# Side-chain swaps in a nanobody against a TNase-like protein

The target is a TNase-like domain-containing protein from Bacteroidota, and the sequence here may cover just one domain of it.

Target sequence: MLAVWKWNNQQDSVNLKNETFTAKVIRIIDGDTMEVLYKNTPVKVRLAHIDCPEKRGSQPFGSNSKKALSDLCFGQDVVVYGEKYDRYHRLIATVRNNKKQIVNQEMIRQGMAWHFKKYSTDPIYASLELQARKNKIGLWKDPNPIPPWQWRKPKFRNALIR

The binder is a 125-residue nanobody, numbered sequentially along its chain and not by an antibody scheme.

Starting nanobody: QVQLQESGGGLVQPGGSLRLSCAASGFSIDDYTMGWFRQAPGKEREFVAASLWFIRKTNYADSVKGRFTISTDNAKNTVYLQMNSLNSGDTAVYYCAAAKGGSIRGFRPGNPNYWGQGTQVTVSS

Predicted starting complex, target first:
């Protein structure tokens, strides 16, 4: 009895790879990471195609990127397309807000994220980043911005500390 | 009242072309995986094509790749299926379908929330 009951309740754990769904945004973690509530289950979402300045380690614009993401989608019911999970069990996804804006793209357009070219060849994201750079929007106001993937390297941060 | 209304079916010669239309009312196609299925007499309903517009992804059955194109006009809330190089194996009733959620790569007859009434396509020599 208990084993059958537990087996049936295991269905609350969902696999959202290659799935489209609606969920409420319940927490903003940083500029490219949020938590959504899907059928009473919290799901960590990592925005596909983009990489935001690191809030941890105090990278410039990290807090600005978090605020921009919050303004775009916090508390809303959003449409999510999940591509896959990463090694941290976050759903790599594209998110559309209640204004029908693609949140991933808006973060680039506002100069709050980089196009993550290591993992994305999408020409729309490349073009949006180029426009934000040209117009010195957001993080592009810095003439020598450091990409988040470079900021994360311990060797780079150790050199800056000197 | 949710409704999907297909049109554009008919009789066509082998090698010919048709364009099917599916007008949606009662919901926005922006929020759905839109697709086409077909059913020949005595056969199970089979997947033809699907589109998820906001991520710009499409998927096709192998039997129609390169010949059929799914597209949308979001301003008219309408989905199309352009069918080229038609052959006798394409004779079927074609159904428009909408699913809120689910996978574009695994779009199956059990996924749609809504179905159209169907439009007959007949390819005759």
């Amino acid at each position: 009895m208990l084993a059958v009951w537990k087996w049936n309740n295991q269905q609350d754990s969902v696999n959202l790879k290659n799935e489209t769904f609606t969920a409420k945004v319940i927490r903003i973690i940083d500029g490219d990471t949020m938590e959504v509530l899907y059928k009473n289950t919290p799901v960590k979402v990592r925005l596909a195609h983009i990489d935001c300045p690191e809030k941890r380690g105090s990278q410039p614009f990290g807090s600005n990127s978090k605020k921009a993401l919050s303004d775009l989608c916090f508390g809303q019911d959003v449409v999510v397309y999940g591509e896959k999970y990463d090694r941290y069990h976050r759903l790599i996804a594209t998110v559309r807000n209640n204004k029908k804006q693609i949140v991933n793209q808006e973060m680039i357009r506002q100069g709050m994220a980089w196009h993550f070219k290591k993992y994305s060849t999408d020409p729309i994201y490349a073009s949006l980043e180029l426009q934000a750079r040209k117009n010195k929007i957001g993080l592009w106001k810095d003439p020598n911005p450091i990409p988040p993937w470079q900021w994360r390297k311990p060797k780079f941060r150790n050199a800056l500390i000197r | 009242q949710v409704q999907l209304q297909e049109s554009g079916g008919g009789l066509v010669q082998p090698g010919g072309s048709l364009r099917l239309s599916c007008a949606a009312s009662g919901f926005s196609i922006d929020d759905y995986t839109m697709g086409w299925f077909r059913q020949a007499p005595g056969k199970e309903r089979e997947f033809v094509a699907a589109s998820l517009w906001f991520i710009r992804k499409t998927n096709y059955a192998d039997s129609v790749k390169g010949r059929f194109t799914i597209s949308t006009d979001n301003a008219k809330n309408t989905v199309y299926l352009q069918m080229n190089s038609l052959n006798s194996g394409d004779t079927a009733v074609y159904y428009c379908a909408a699913a809120k959620g689910g996978s574009i790569r695994g779009f199956r007859p059990g996924n749609p929330n809504y179905w159209g009434q169907g439009t007959q396509v007949t390819v005759s020599s």

The site lies mostly on the target's strands, around N18, E19, T20, V79, Y81, T94 and R96, with K100 and I102 in a loop and I124 in a helix. All three of the nanobody's binding loops, CDR1 to CDR3, reach it. Every structure and outcome below is computed, and none has been checked by experiment.

Each swap changes a binder residue, and each mutant is compared with the working design, the best one up to that point.

## S28A, I55V, S103D and I104P

Q: What happens with S28A in CDR1, I55V in CDR2, and S103D and I104P in CDR3?

A: The calculation favors this mutant, which becomes the working design. Binder S103 hydrogen-bonded to the backbone of target N18, whereas D103 lies against target N18 and Y81 and hydrogen-bonds to the tyrosine. V55 keeps the isoleucine's contacts with target Y81 and T94, A28 still grazes target K100, and P104 gives up a faint touch on target N18.

Elsewhere, binder D31 gains contact with target V79, F54 meets target T20, and G102 adds a backbone hydrogen bond to T20. Binder D30 loses its backbone bond to target R96. No single swap can be credited.

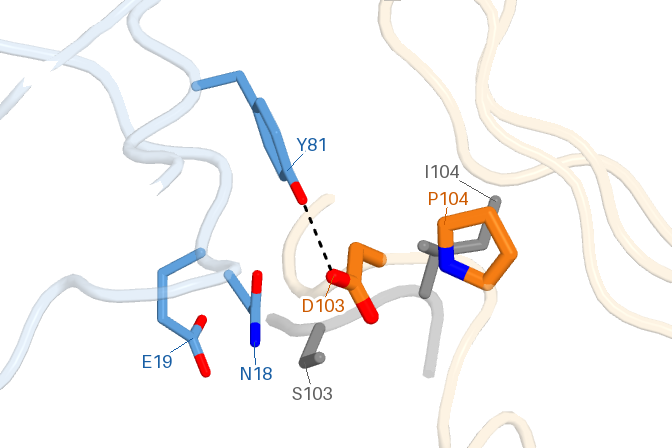
S103D and I104P near target N18, E19 and Y81, with old side chains gray, new ones orange and target residues blue. Dashes in these pictures mark polar contacts in a single prediction; the text follows the consensus of the predictions, so the two can differ.

## D30Q

Q: How does D30Q in CDR1 fare?

A: By the model, it is less likely to bind, and it is dropped. Binder D30 only brushes target R96, and glutamine brushes R96 and K100. The recently gained contacts of binder D31, F54 and G102 disappear. A negative charge may suit this basic patch better than a neutral amide does.

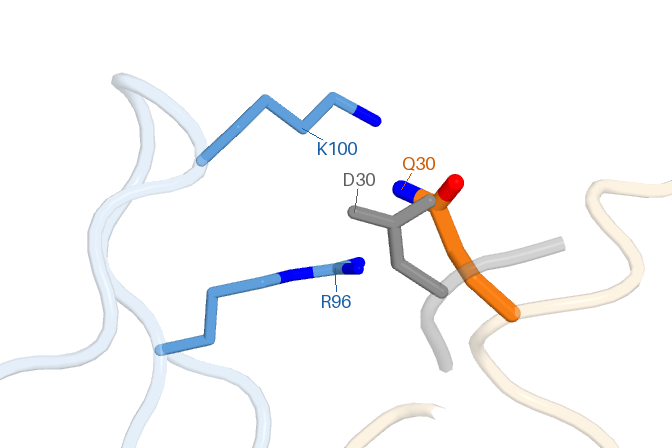
D30Q with target R96 and K100.

## D31A

Q: What does D31A in CDR1 do?

A: It is strongly favored by the calculation and joins the working design. Binder D31 formed a salt bridge with target R96 and lay against V79. Alanine nestles against both, although binder F54 loses touch with target T20.

In the new design, neighboring D30 makes the salt bridge to target R96. A plausible reading is that one acid satisfies the arginine, while a methyl group suits the nonpolar valine better than a carboxylate does.

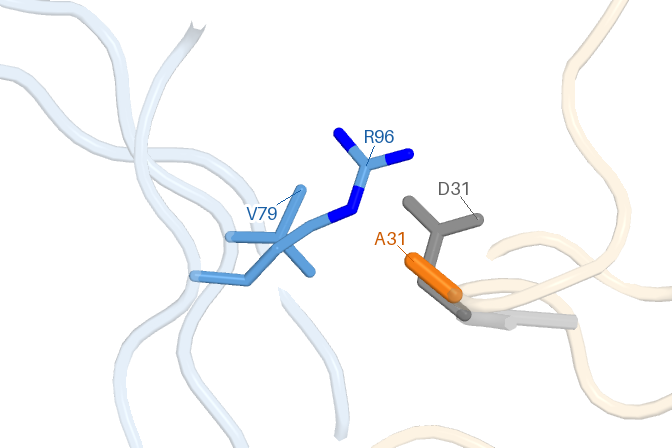
D31A with target V79 and R96.

## D30E, R56W, G101H and D103L

Q: What comes of combining D30E in CDR1, R56W in CDR2, and G101H and D103L in CDR3?

A: The mutant is far less likely to bind, by the model, and is set aside. It cannot be placed reliably, so its contacts are unknown. The swaps lengthen the acid paired with target R96, remove the charge paired with target D122, enlarge a glycine near target E19 and T20, and remove a hydrogen-bond partner of target Y81. Any of these could contribute.

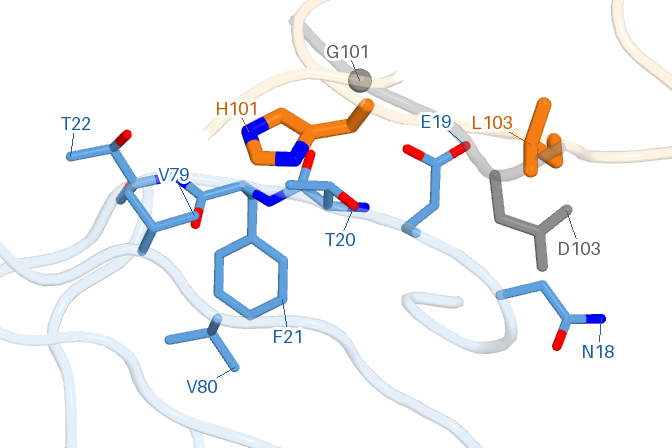
G101H and D103L laid onto the earlier design's pose, near target N18, E19, T20 and V79.

## G101Y

Q: How does the model respond to G101Y in CDR3?

A: The calculation is about indifferent, so glycine stays. Binder G101 skims target E19 and T20, and tyrosine adds only a glancing touch on F21. The ring apparently finds room but little to grip.

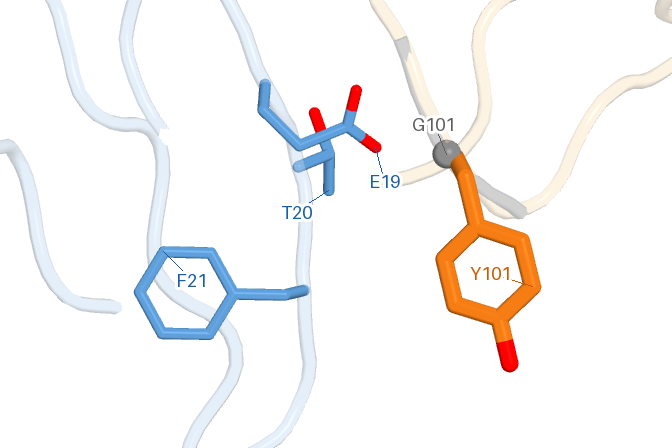
G101Y with target E19, T20 and F21.

## G101M

Q: And G101M, at the same position?

A: This swap is strongly disfavored by the calculation and is not kept. Methionine extends the light contacts to target F21 and Y38, but binder G102 loses a backbone hydrogen bond to target E19. Size alone cannot be the reason, since tyrosine is tolerated. Methionine may instead nudge the neighboring backbone out of place.

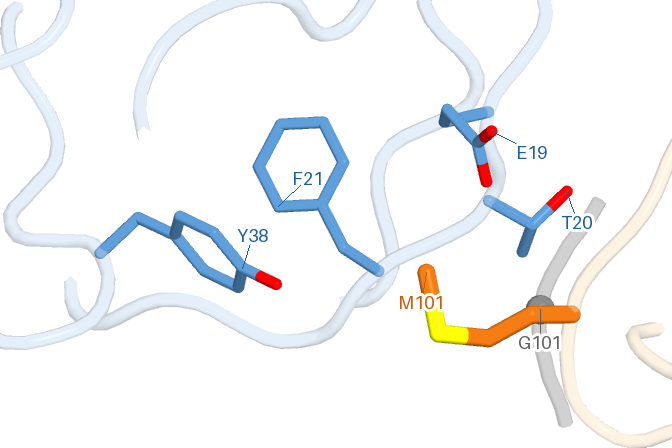
G101M with target E19, T20, F21 and Y38.

## D103S

Q: What if D103S restores the original serine in CDR3?

A: By the model, binding is about as likely as before, and D103 remains. Serine still lies against target N18 and Y81, but hydrogen-bonds to the N18 backbone in place of Y81. Binder R105 loses its own bond to N18. Either small polar residue seems to serve, so a negative charge appears unnecessary here.

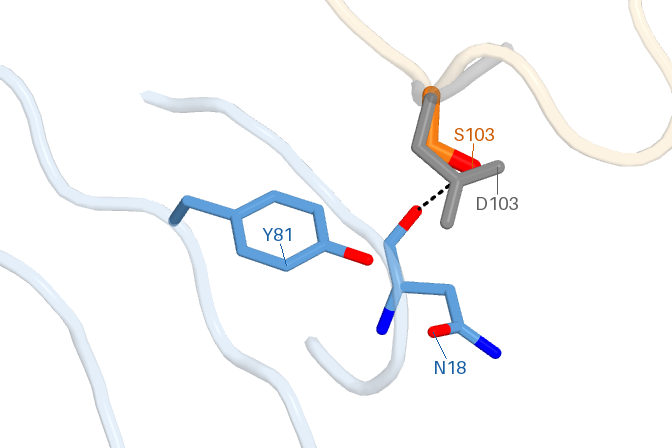
D103S with target N18 and Y81.

## V55H, K100R, G102V and R105F

Q: How does V55H in CDR2 fare together with K100R, G102V and R105F in CDR3?

A: The calculation heavily disfavors the set, and it is discarded. No dependable pose emerges. In the working design, V55 rests on target Y81 and T94, and the binder's K100 grazes target T20. G102 bonds through its backbone to target E19 and T20, while R105 bonds to target N18 and Y81.

Valine might crowd that close backbone approach, and phenylalanine cannot make arginine's hydrogen bonds, but the effects cannot be separated.

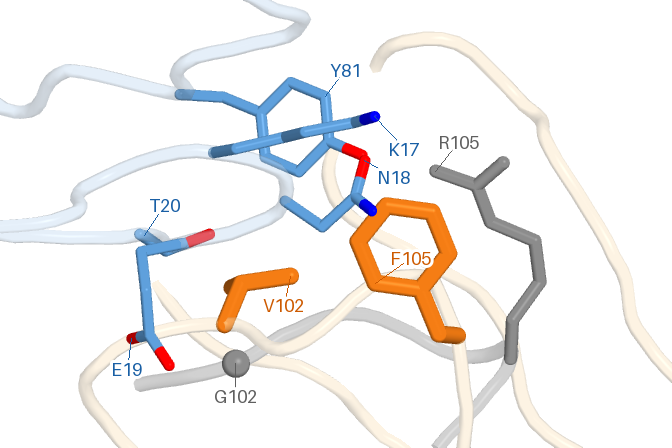
G102V and R105F laid onto the earlier design's pose, near target N18, E19, T20 and Y81.

## L52I, A99L, G102T and D103E

Q: What about L52I in CDR2 with A99L, G102T and D103E in CDR3?

A: Binding becomes much less likely, by the model, so none is adopted. The mutant's position on the target is uncertain. Binder L52 and D103 both touched target Y81, G102 bonded to target E19 and T20, and A99 made no lasting contact. Threonine's branch could strain the backbone at 102, though the reshaped side chains around Y81 could matter as much.

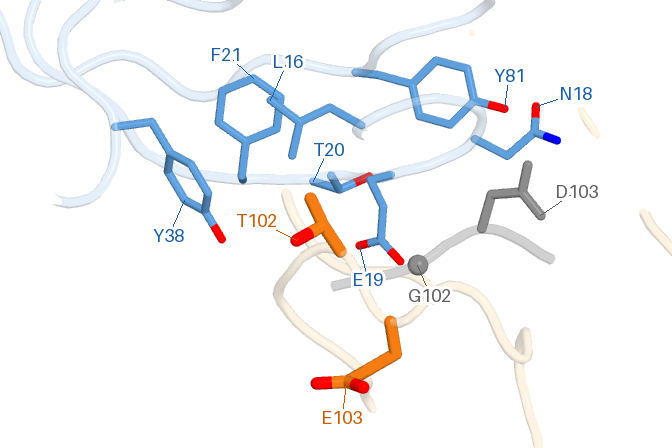
G102T and D103E laid onto the earlier design's pose, near target N18, E19, T20 and Y81.

## V55N

Q: What is the effect of V55N in CDR2?

A: It is sharply disfavored by the calculation, and valine stays. The model no longer settles on a pose. Binder V55 covers part of target Y81 and T94, as isoleucine did at the start. Asparagine is similar in size but polar, which suggests that this spot needs a nonpolar surface.

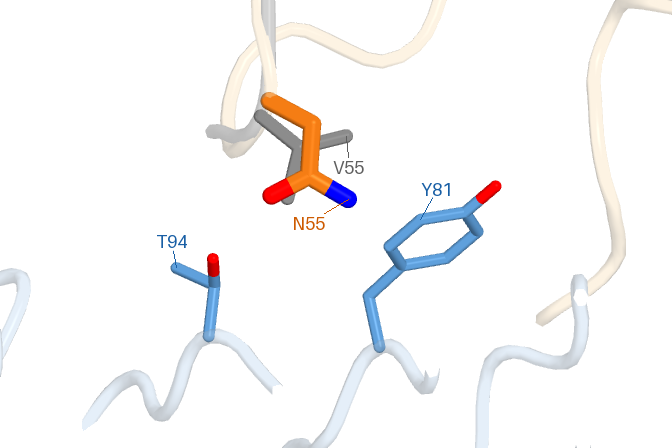
V55N laid onto the earlier design's pose, with target Y81 and T94.

## F54Y

Q: How does F54Y in CDR2 turn out?

A: The model finds it far less likely to bind, and it is not carried forward. No trustworthy pose is found. Binder F54 sits among target V79, Y81, T94, R96 and I102, at the heart of the site. Tyrosine adds only a hydroxyl, which may lack room or a hydrogen-bond partner there.

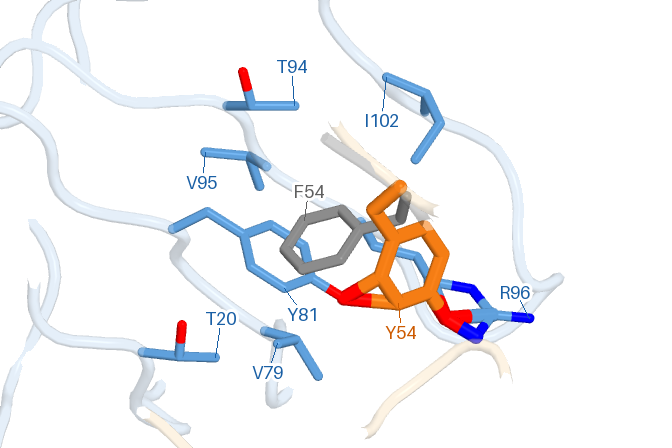
F54Y with target V79, Y81, T94, R96 and I102.

## D30W, R56N, G102H and R105S

Q: What follows from D30W in CDR1, R56N in CDR2, and G102H and R105S in CDR3?

A: This mutant is strongly disfavored by the calculation and is left behind. Its binding mode is unresolved. The swaps remove the charges that paired with target R96 and D122, add a ring beside target E19 and T20, and shorten the side chain that reached target N18 and Y81. No one swap can be blamed.

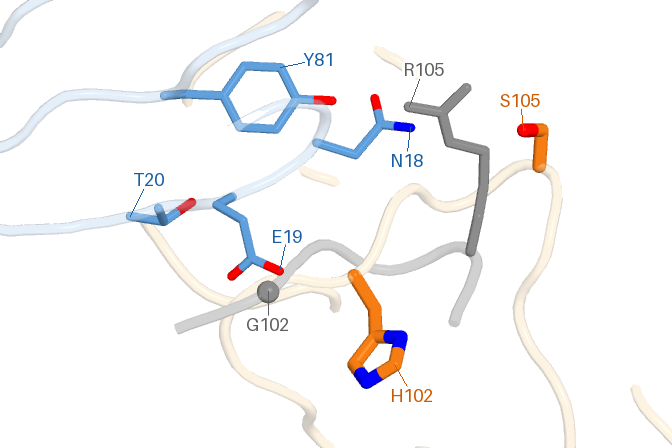
G102H and R105S with target N18, E19, T20 and Y81.

## F54T

Q: What does F54T in CDR2 bring?

A: By the model, it makes binding much less likely, so phenylalanine is retained. The complex cannot be predicted with confidence. Threonine is probably too short to span the patch from target V79 and Y81 to I102. Taken with the tyrosine result, this suggests that both the size and the nonpolar character of F54 matter.

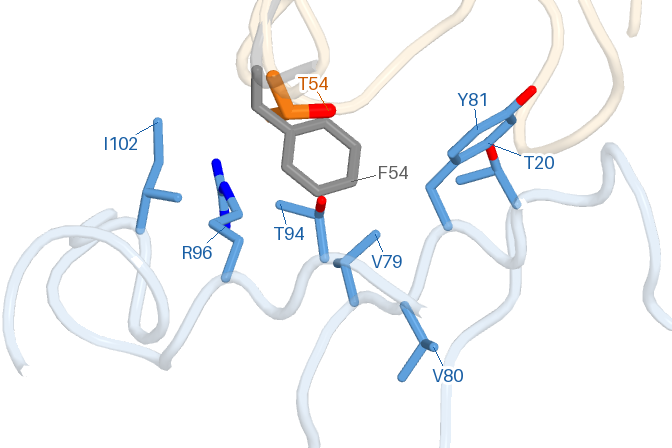
F54T laid onto the earlier design's pose, with target V79, Y81, T94, R96 and I102.

## L52F

Q: How is L52F in CDR2 judged?

A: The calculation disfavors it by a wide margin, and leucine stays. Phenylalanine still meets target Y81, but binder A31 loses target V79 and R96, and binder V55 loses target T94. The larger ring may prop the neighboring parts of the binder away from the surface.

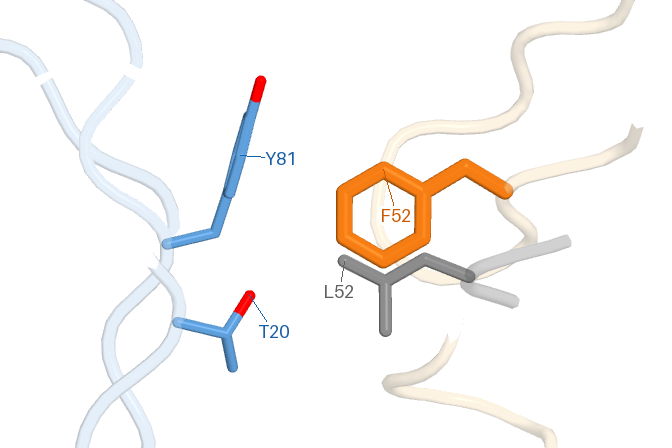
L52F with target T20 and Y81.

## P112I

Q: What happens with P112I in CDR3?

A: This mutant is more likely to bind, by the model, and becomes the working design. Neither proline nor isoleucine stays in touch with the target, so contacts do not explain the gain. An indirect effect on the shape of CDR3 is possible.

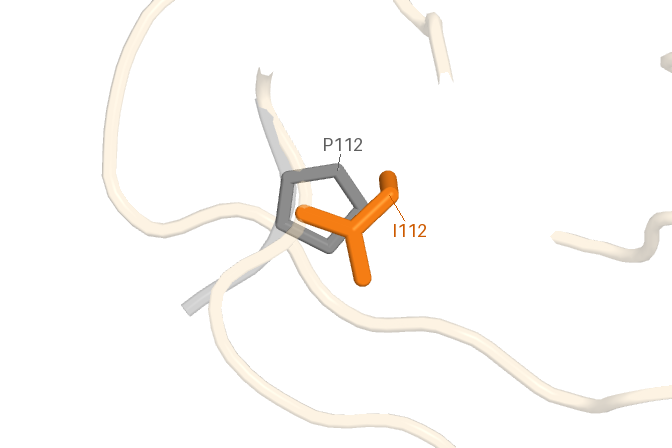
P112I, with no target residue close enough to be drawn.

## D30E, L52Y, F54G and V55I

Q: How does D30E in CDR1 do alongside L52Y, F54G and V55I in CDR2?

A: The combination is heavily disfavored by the calculation and is not adopted. The model cannot place it with any certainty. Glycine removes the central ring, tyrosine adds bulk beside target Y81, and glutamate lengthens the partner of target R96, while isoleucine restores the original contact residue for target Y81 and T94. Earlier single swaps make 52 and 54 the likeliest causes, without proving it.

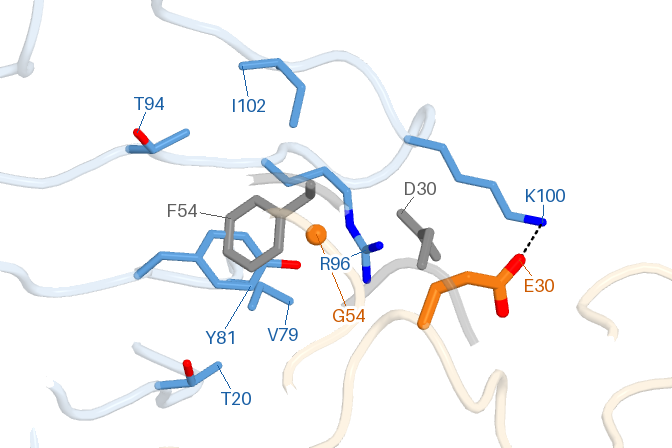
F54G and D30E with target V79, Y81, T94, R96, K100 and I102.

## A28W

Q: What does A28W in CDR1 change?

A: The mutant is neither favored nor disfavored by the calculation, so alanine is kept. Binder A28 just reaches target R96 and K100, whereas tryptophan leans on K100. Contact with a flexible lysine at the rim of the site may be worth little.

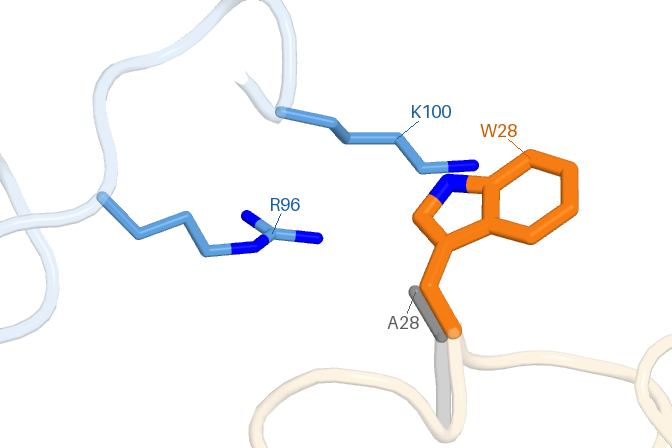
A28W with target R96 and K100.

## V55Y

Q: Where does V55Y in CDR2 lead?

A: By the model, it is far less likely to bind, and valine remains. No convincing pose is obtained. Tyrosine may be too bulky for the spot against target Y81 and T94. Together with V55N, this points to a preference for a compact, nonpolar side chain.

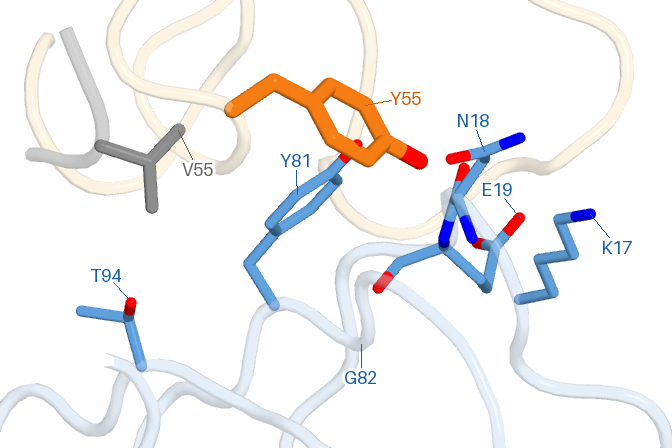
V55Y laid onto the earlier design's pose, near target N18, E19, Y81 and T94.

## The final design

The best design carries S28A, D31A, I55V, S103D, I104P and P112I. The calculation strongly favors it over the start and predicts its interface with confidence.

Final nanobody: QVQLQESGGGLVQPGGSLRLSCAASGFAIDAYTMGWFRQAPGKEREFVAASLWFVRKTNYADSVKGRFTISTDNAKNTVYLQMNSLNSGDTAVYYCAAAKGGDPRGFRPGNINYWGQGTQVTVSS

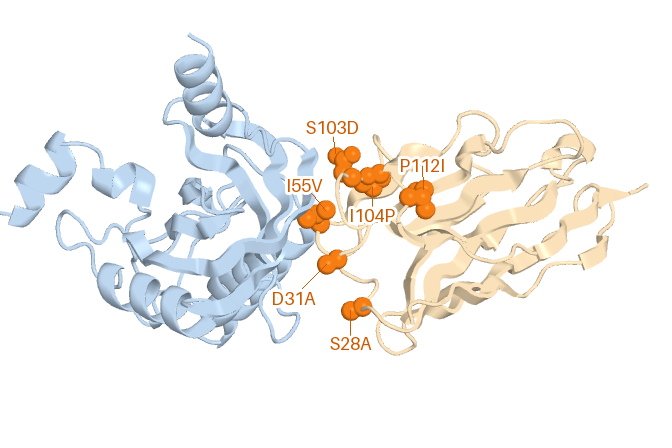
The whole final complex, with the target pale blue, the binder pale orange and side chains that differ from the start as orange spheres.

## What this target wants from a binder

The predictions favor a closely fitted, nonpolar CDR2. Binder F54 lies among target V79, Y81, T94, R96 and I102, supported by L52 on Y81 and V55 on Y81 and T94. Around this core, binder W53 meets target I102, R56 meets I124 and K57 meets Y81, though none of these is tested alone.

In CDR1, they favor an aspartate at 30 to pair with target R96, and an alanine at 31 against target V79 and R96. In CDR3, they favor a small polar residue at 103, either aspartate or serine, and isoleucine over proline at 112. Glycine at 102 bonds to target E19 and T20 through its backbone and seems worth keeping, although it is only ever replaced alongside other swaps.

The changes to avoid, by the model, are tyrosine or threonine at binder position 54, a polar or bulky residue at 55, phenylalanine at 52, glutamine at 30 and methionine at 101. Extra aromatic contact from 28 or 101 brings no predicted gain.